Side-chain requirements of a minibinder directed at gluconokinase

A surface built largely of alanines gives a partner little to grip, and any acidic groups beside it are costly to strip of water. Such was the problem posed by this site on gluconokinase from Actinomycetota, approached here with an 85-residue minibinder. All structures and binding outcomes below came from computational prediction, and none was measured.

Target sequence: MPVVIVVMGATGTGKSTLAAALATSLAWEFQEGDDLHPASNIAKMAAGEALSDDDREPWLDRISAWIETRLQTQLPAVITCSALKRQYRDRLAAAGVAFVHLNPDRETIANRLAQRTGHFMDASLLESQLELLEPLASDEVGLVVDGNEQTGPLAASVIGRLGLTVKR

Starting binder sequence: QKRPPPYNAEYFFEAFEAAKEAKDLEAMLRVALALEESMDRISDPREGMARRYVFKYFRSQLKRRFAERYGDETAREFIEEILER

In silico complex, binder last:
Amino acid sequence: MPVVIVVMGATGTGKSTLAAALATSLAWEFQEGDDLHPASNIAKMAAGEALSDDDREPWLDRISAWIETRLQTQLPAVITCSALKRQYRDRLAAAGVAFVHLNPDRETIANRLAQRTGHFMDASLLESQLELLEPLASDEVGLVVDGNEQTGPLAASVIGRLGLTVKR
Amino acid sequence: QKRPPPYNAEYFFEAFEAAKEAKDLEAMLRVALALEESMDRISDPREGMARRYVFKYFRSQLKRRFAERYGDETAREFIEEILER
């Protein structure tokens, strides 16, 4: 049974919503992976610059260290991380880690973008993330889930498929 | 205090970092709240995204420093109540 669930997927797919629902249902700690960016990455994003692979390395190191601590202490948790490339997932993978890929189809993502009022997501950013996405391979520990489903039933399905029990 | 910042997310980031260097927790919080209030006015998607990332960073920094001073439970409750509206 996993000790850490990594909820992954492109920006705008609802990772944080699902991760929070999982953490609440399991009574596990929730960590937002974006909170682990070093200040230099935040400065770059504040200036409107895109992050390079080199910029992502110290961020992935921090996520990996955080996961290692949870595994070593056996204090279970849910963390978000886009983790689009296999090489990023390999940095995070360990015994006790399971990936949950929240994958709404392209039409669903496009509809969400088209229907947003007063708020914008950069469509070119979304498209570049979709181009980078490497699906979970058969040798990876994890689930692909339908991001079109409602969060409550989806969280319950994930918990059941991972062999976990809702905390009372 | 009515004067809106004429600046992008970088202005807020620099102000927050200066307060952090001075170890002035109250100033850090004021910058975070000012950024949060300013986000209602942003129509530029690049600027909006930059401000969201910067705000997430501010929240994380404040949560950690409140926990150092007041304990984890108090910090979690305070930060979630104040910075999630």

The binder presented its first and third helices to a mostly helical stretch of the target, running from about Asp34 to Ala47. Each mutant was made from, and compared with, the best design so far, termed the baseline. Mutations always refer to the binder.

1. In helix 1, alanine 9 was changed to serine, glutamate 10 to alanine and glutamate 17 to lysine. Ala9 had rested on target Ala46 and Glu10 on Ala46 and Ala47, while Glu17 grazed Ala39. In summary, the prediction was a setback. No reliable pose emerged, and no single mutation could be blamed.

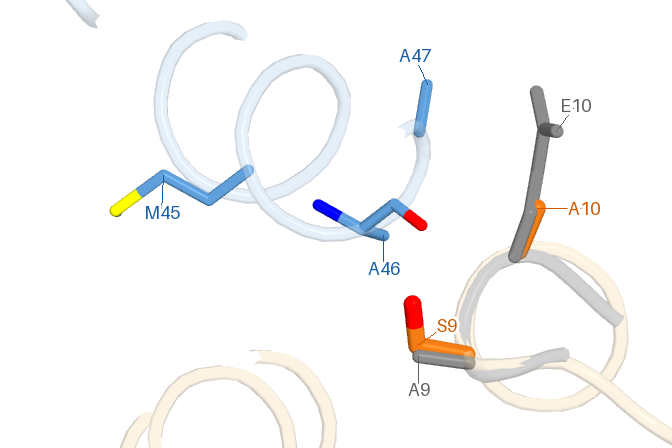
Glutamate 10 to alanine and alanine 9 to serine, overlaid on the earlier pose near target Met45, Ala46 and Ala47, with old side chains gray, new ones orange and target residues blue. The close-ups each come from a single predicted structure, whose polar contacts are dashed; a bond that most other predictions lack is treated as absent in the text.

2. Tyrosine 53, which lay in helix 3 against target Asp34 and Met45, was mutated to isoleucine. Predicted affinity appeared higher, and this mutant became the baseline. Ile53 kept only Met45, binder Lys56 gained a salt bridge to target Glu32, and binder Glu10 left Ala46. A compact aliphatic group probably suited the methionine while freeing room near the acids.

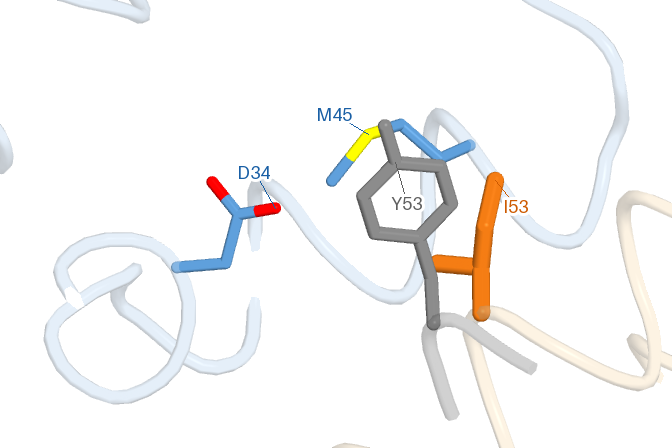
Tyrosine 53 to isoleucine, with target Asp34 and Met45.

3. Serine 43 was changed to alanine, methionine 49 to phenylalanine and alanine 50 to glycine. Ser43, in a loop, had made a backbone hydrogen bond to target His119; in helix 3, Met49 lacked a steady partner and Ala50 brushed target Met45 and Ala46. The computed verdict was strongly detrimental. The complex could not be placed with confidence, possibly in part because glycine destabilizes helices.

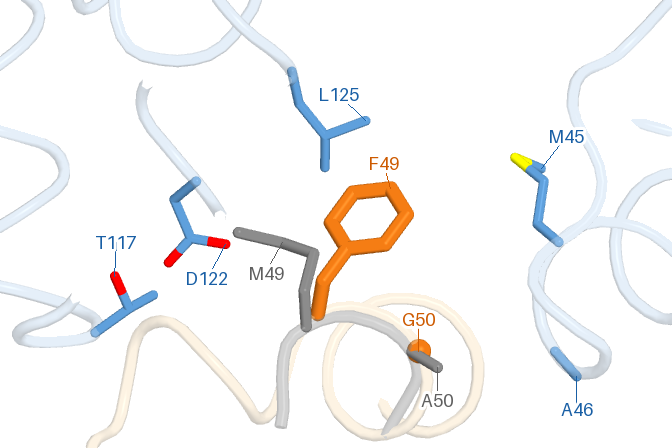
Methionine 49 to phenylalanine and alanine 50 to glycine, overlaid on the earlier pose near target Met45, Ala46, Asp122 and Leu125.

4. Glutamate 10 to leucine and phenylalanine 13 to tyrosine were combined with alanine 50 to glycine. Glu10 had touched target Ala47, Phe13 had covered Ala39, Ile42 and Ala43, and Ala50 had skimmed Met45 and Ala46. Against the baseline, the mutant produced much looser predicted binding. No dependable pose remained. A hydroxyl might sit poorly on that nonpolar patch, although the accompanying mutations confounded this reading.

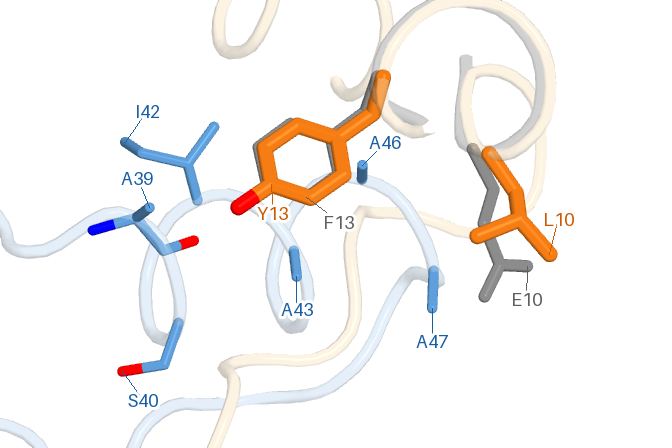
Phenylalanine 13 to tyrosine and glutamate 10 to leucine, overlaid on the earlier pose near target Ala39, Ile42, Ala43 and Ala47.

5. Lysine 56 in helix 3, salt-bridged to target Glu32 and Asp34, was mutated to leucine. The predicted result was a large setback, with no credible pose. Leucine cannot pair with carboxylates, so lost charge complementarity was the likely cause.

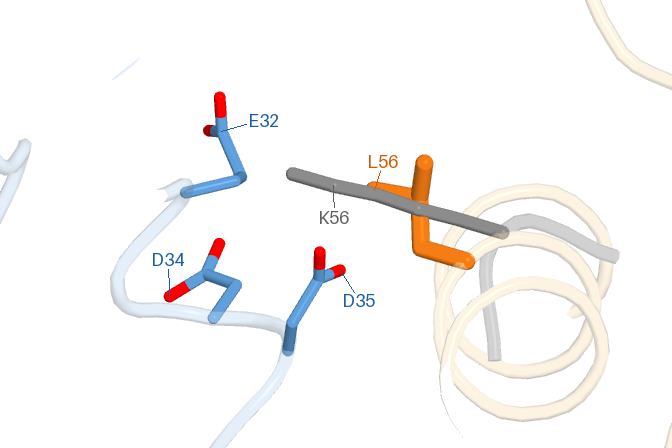
Lysine 56 to leucine, with target Glu32, Asp34 and Asp35.

6. Valine 54, which met target Ala46 from helix 3, was shortened to alanine. Modelled affinity fell far below that of the baseline, and the pose became uncertain. With only a methyl group on the target side, the binder presumably had to supply enough bulk to close the gap.

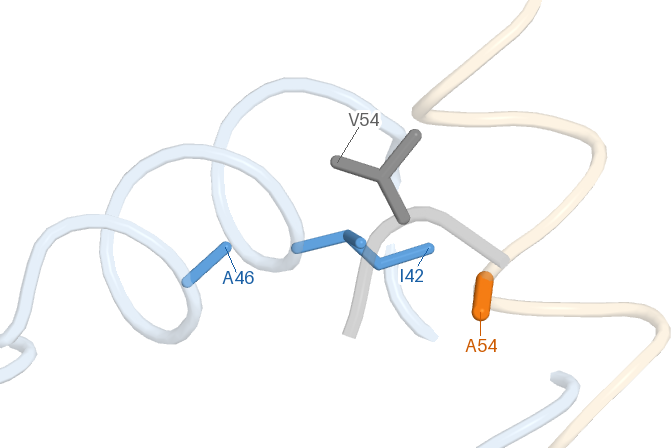
Valine 54 to alanine, with target Ile42 and Ala46.

7. Glutamate 10 was changed to valine, phenylalanine 13 to leucine and proline 45 to tyrosine. The original residues had contacted, respectively, target Ala47, the patch of Ala39, Ile42 and Ala43, and His119 with Met121. The combination was predicted to be highly detrimental. Without a trustworthy pose, the three effects could not be separated.

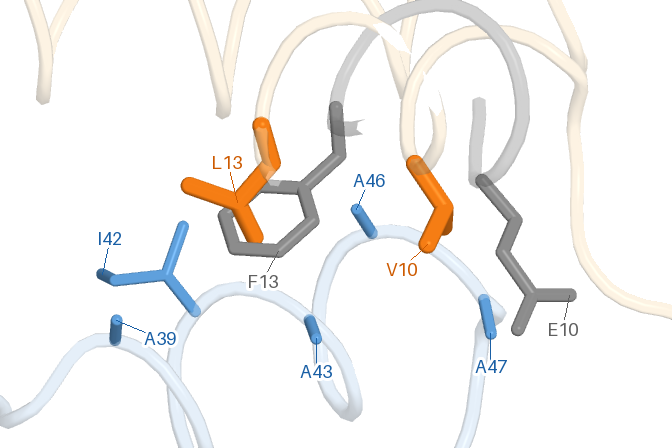
Phenylalanine 13 to leucine and glutamate 10 to valine, with target Ala39, Ile42, Ala43, Ala46 and Ala47.

8. In helix 3, alanine 50 was mutated to arginine and serine 60 to valine. Ala50 had scarcely reached target Met45 and Ala46, and Ser60 had lain against Asp35. The pair produced tighter predicted binding and was carried forward. Arg50 extended over target Ala46 and Gly48, Val60 retained Asp35, and the salt bridge from binder Lys56 moved from Asp34 to Asp35. Arginine's long chain may have covered more surface, but neither mutation was tested alone.

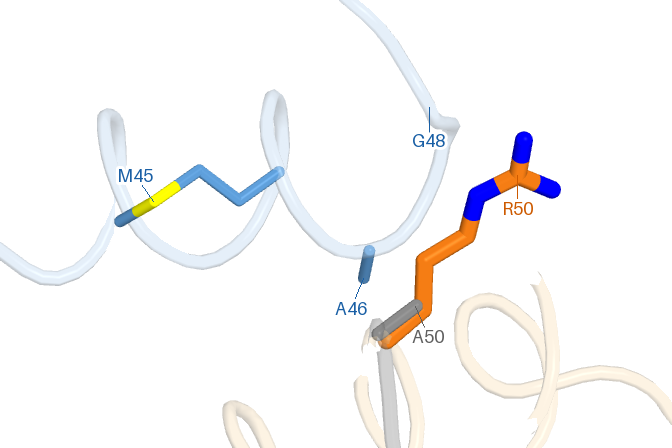
Alanine 50 to arginine, with target Met45, Ala46 and Gly48.

9. Glutamate 10, on target Ala47, was changed to arginine, and arginine 46, in helix 3 and just within reach of target Asp122, to methionine. In sum, the change was predicted to be neutral, and the baseline stood. Arg10 lay on target Ala46, while Met46 found no lasting partner. Tolerance of the reversal suggested that charge mattered little at position 10, which faced alanines.

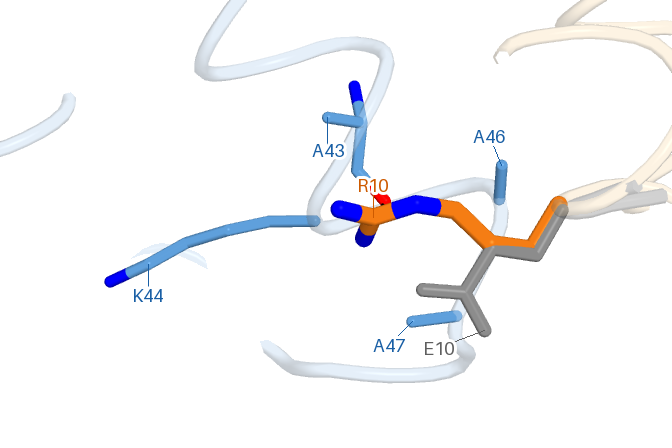
Glutamate 10 to arginine, with target Ala43, Lys44, Ala46 and Ala47.

10. Glutamate 10 was mutated to proline, methionine 49 to histidine and lysine 56 to arginine. Glu10 had touched target Ala47, Met49 had no consistent contact, and Lys56 had paired with Glu32 and Asp35. Computed affinity appeared higher, and all three mutations entered the baseline. Pro10 met both Ala46 and Ala47, His49 stayed unengaged, Arg56 kept both salt bridges while also lying against Glu32, and binder Ile53 reached target Ile42. Proline's nonpolar ring and arginine's broad cationic head were both plausible contributors.

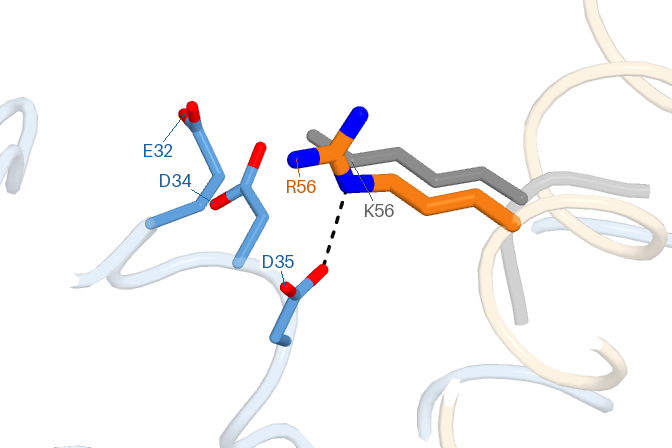
Lysine 56 to arginine, with target Glu32, Asp34 and Asp35.

11. Proline 10, on target Ala46 and Ala47, was changed to tyrosine, and arginine 56, paired with Glu32 and Asp35, to histidine. The modelled verdict was severely detrimental. Tyr10 added target Ala43 to its contacts, but His56 only grazed Asp35. The lost salt bridges were the likelier cause, histidine being short and mostly uncharged.

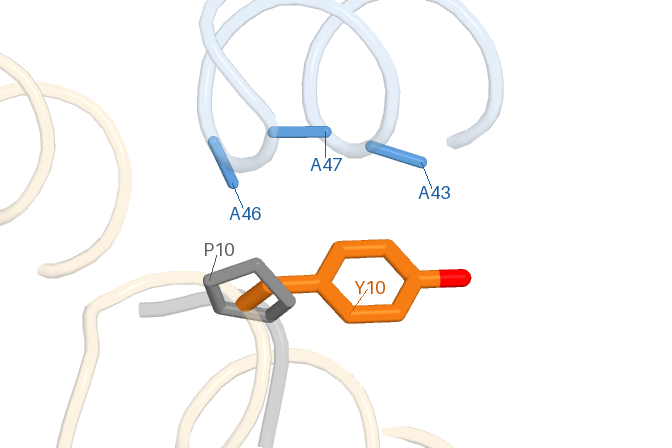
Proline 10 to tyrosine, with target Ala43, Ala46 and Ala47.

12. Phenylalanine 13, spanning target Ala39, Ile42 and Ala43, was mutated to isoleucine. Relative to the baseline, this produced far looser predicted binding. Ile13 gave up Ala39, which binder Glu17 now touched, and binder Pro10 and Val54 lost their hold on the target alanines. The flat ring had apparently helped seat both helices, which hydrophobicity alone could not do.

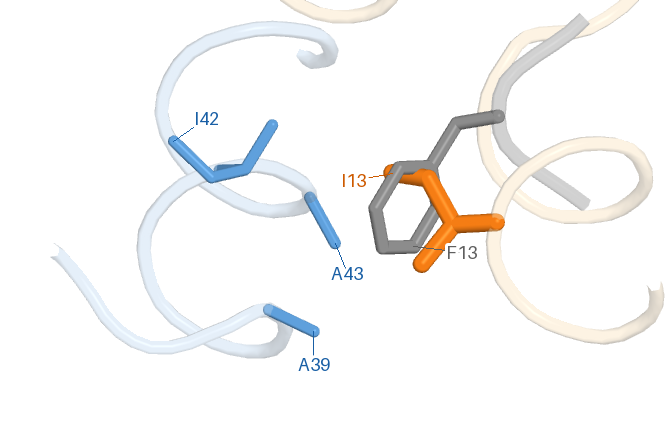
Phenylalanine 13 to isoleucine, with target Ala39, Ile42 and Ala43.

13. Phenylalanine 13, on that same patch, was changed to tryptophan, and arginine 64, which brushed target Asp35 and Leu36 from helix 3, to glutamate. The prediction amounted to a major setback, and no convincing pose was found. The indole may have been too large, or the new carboxylate may have repelled Asp35.

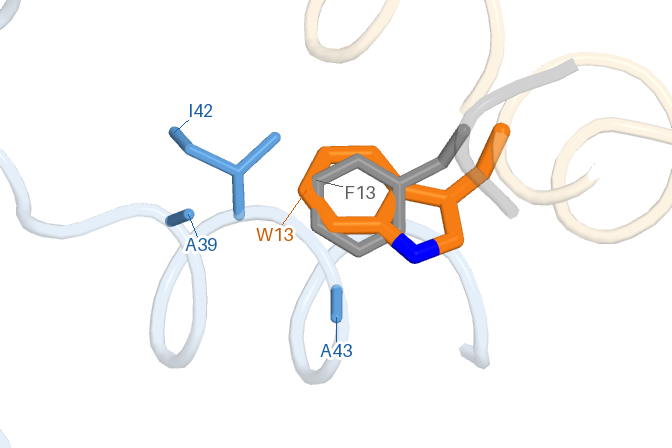
Phenylalanine 13 to tryptophan, with target Ala39, Ile42 and Ala43.

14. Valine 54, against target Ala46, was mutated to methionine. Expected affinity was much lower than the baseline's, and the binder could not be reliably positioned. Since alanine had also fared badly, this spot seemed to call for a side chain close to valine in size and shape.

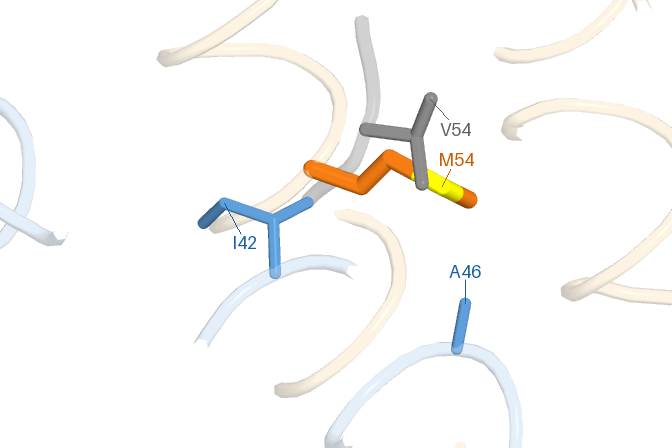
Valine 54 to methionine, with target Ile42 and Ala46.

15. Tyrosine 57, which rested on target Ala39 and Ile42 from helix 3, was changed to methionine. The mutation was predicted to be very detrimental and left the pose unresolved. A flexible chain probably could not replace a rigid ring on the surface shared with binder Phe13.

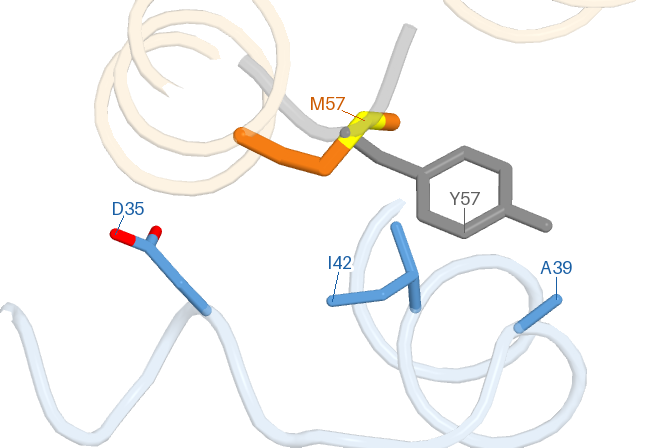
Tyrosine 57 to methionine, with target Asp35, Ala39 and Ile42.

16. Arginine 56 was mutated to glycine and arginine 64 to glutamine. The former had bridged target Glu32 and Asp35, and the latter had lightly touched Asp35 and Leu36. Together they produced looser predicted binding than the baseline. The pose shifted, Gly56 hardly reached Asp35, Gln64 made no steady contact, and binder Ile53 left target Ile42. Lost charge pairing again seemed responsible, though the contacts did not explain why the penalty was milder than with leucine or histidine at position 56.

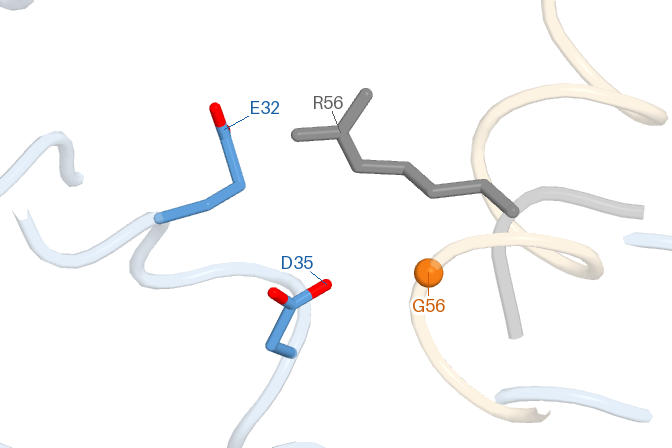
Arginine 56 to glycine, with target Glu32 and Asp35.

17. Arginine 46, now lying on target Met121, was changed to lysine. In summary, the predicted effect was neutral, and the baseline was retained. Lys46 settled against target Asp122 instead, suggesting a peripheral position with interchangeable contacts.

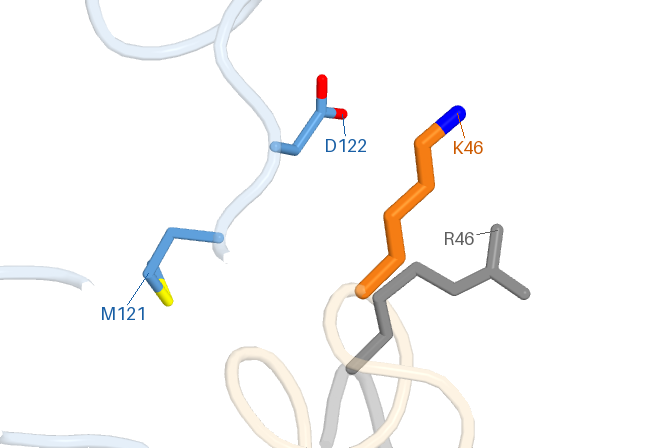
Arginine 46 to lysine, with target Met121 and Asp122.

The best design overall was mutant 10, which carried Pro10, His49, Arg50, Ile53, Arg56 and Val60. Its interface was modelled with confidence, and it was predicted to bind far better than the starting design.

Final binder sequence: QKRPPPYNAPYFFEAFEAAKEAKDLEAMLRVALALEESMDRISDPREGHRRRIVFRYFRVQLKRRFAERYGDETAREFIEEILER

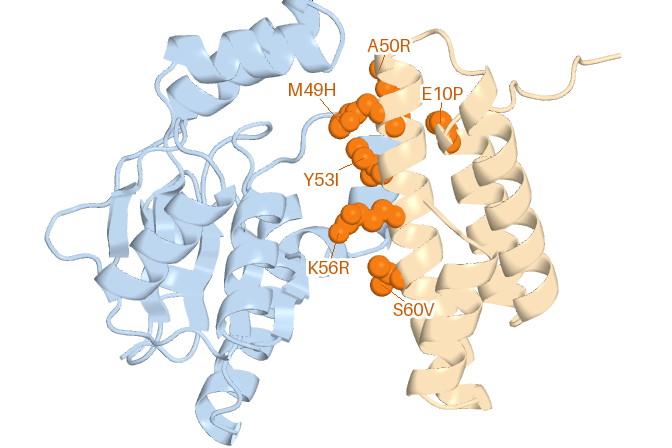
The final complex, with the target pale blue, the binder pale orange and side chains differing from the start as orange spheres.

The predictions favored a closely fitted nonpolar core with a positive charge beside it. Binder Phe13 and Tyr57 supplied aromatic rings over target Ala39 and Ile42, Val54 fitted against Ala46, and isoleucine outperformed tyrosine at position 53, beside Met45. Position 56 needed a long cation, lysine or arginine, to meet the acidic cluster of target Glu32, Asp34 and Asp35. Pro10, Arg50 and Val60 were favored only as parts of combinations, and binder position 46 appeared permissive.

The predictions argued against removing the charge at binder position 56, making Val54 smaller or longer, and exchanging either aromatic ring for a nonaromatic chain. Larger rings at position 13 and glycine at position 50 also fared poorly, although always alongside other mutations.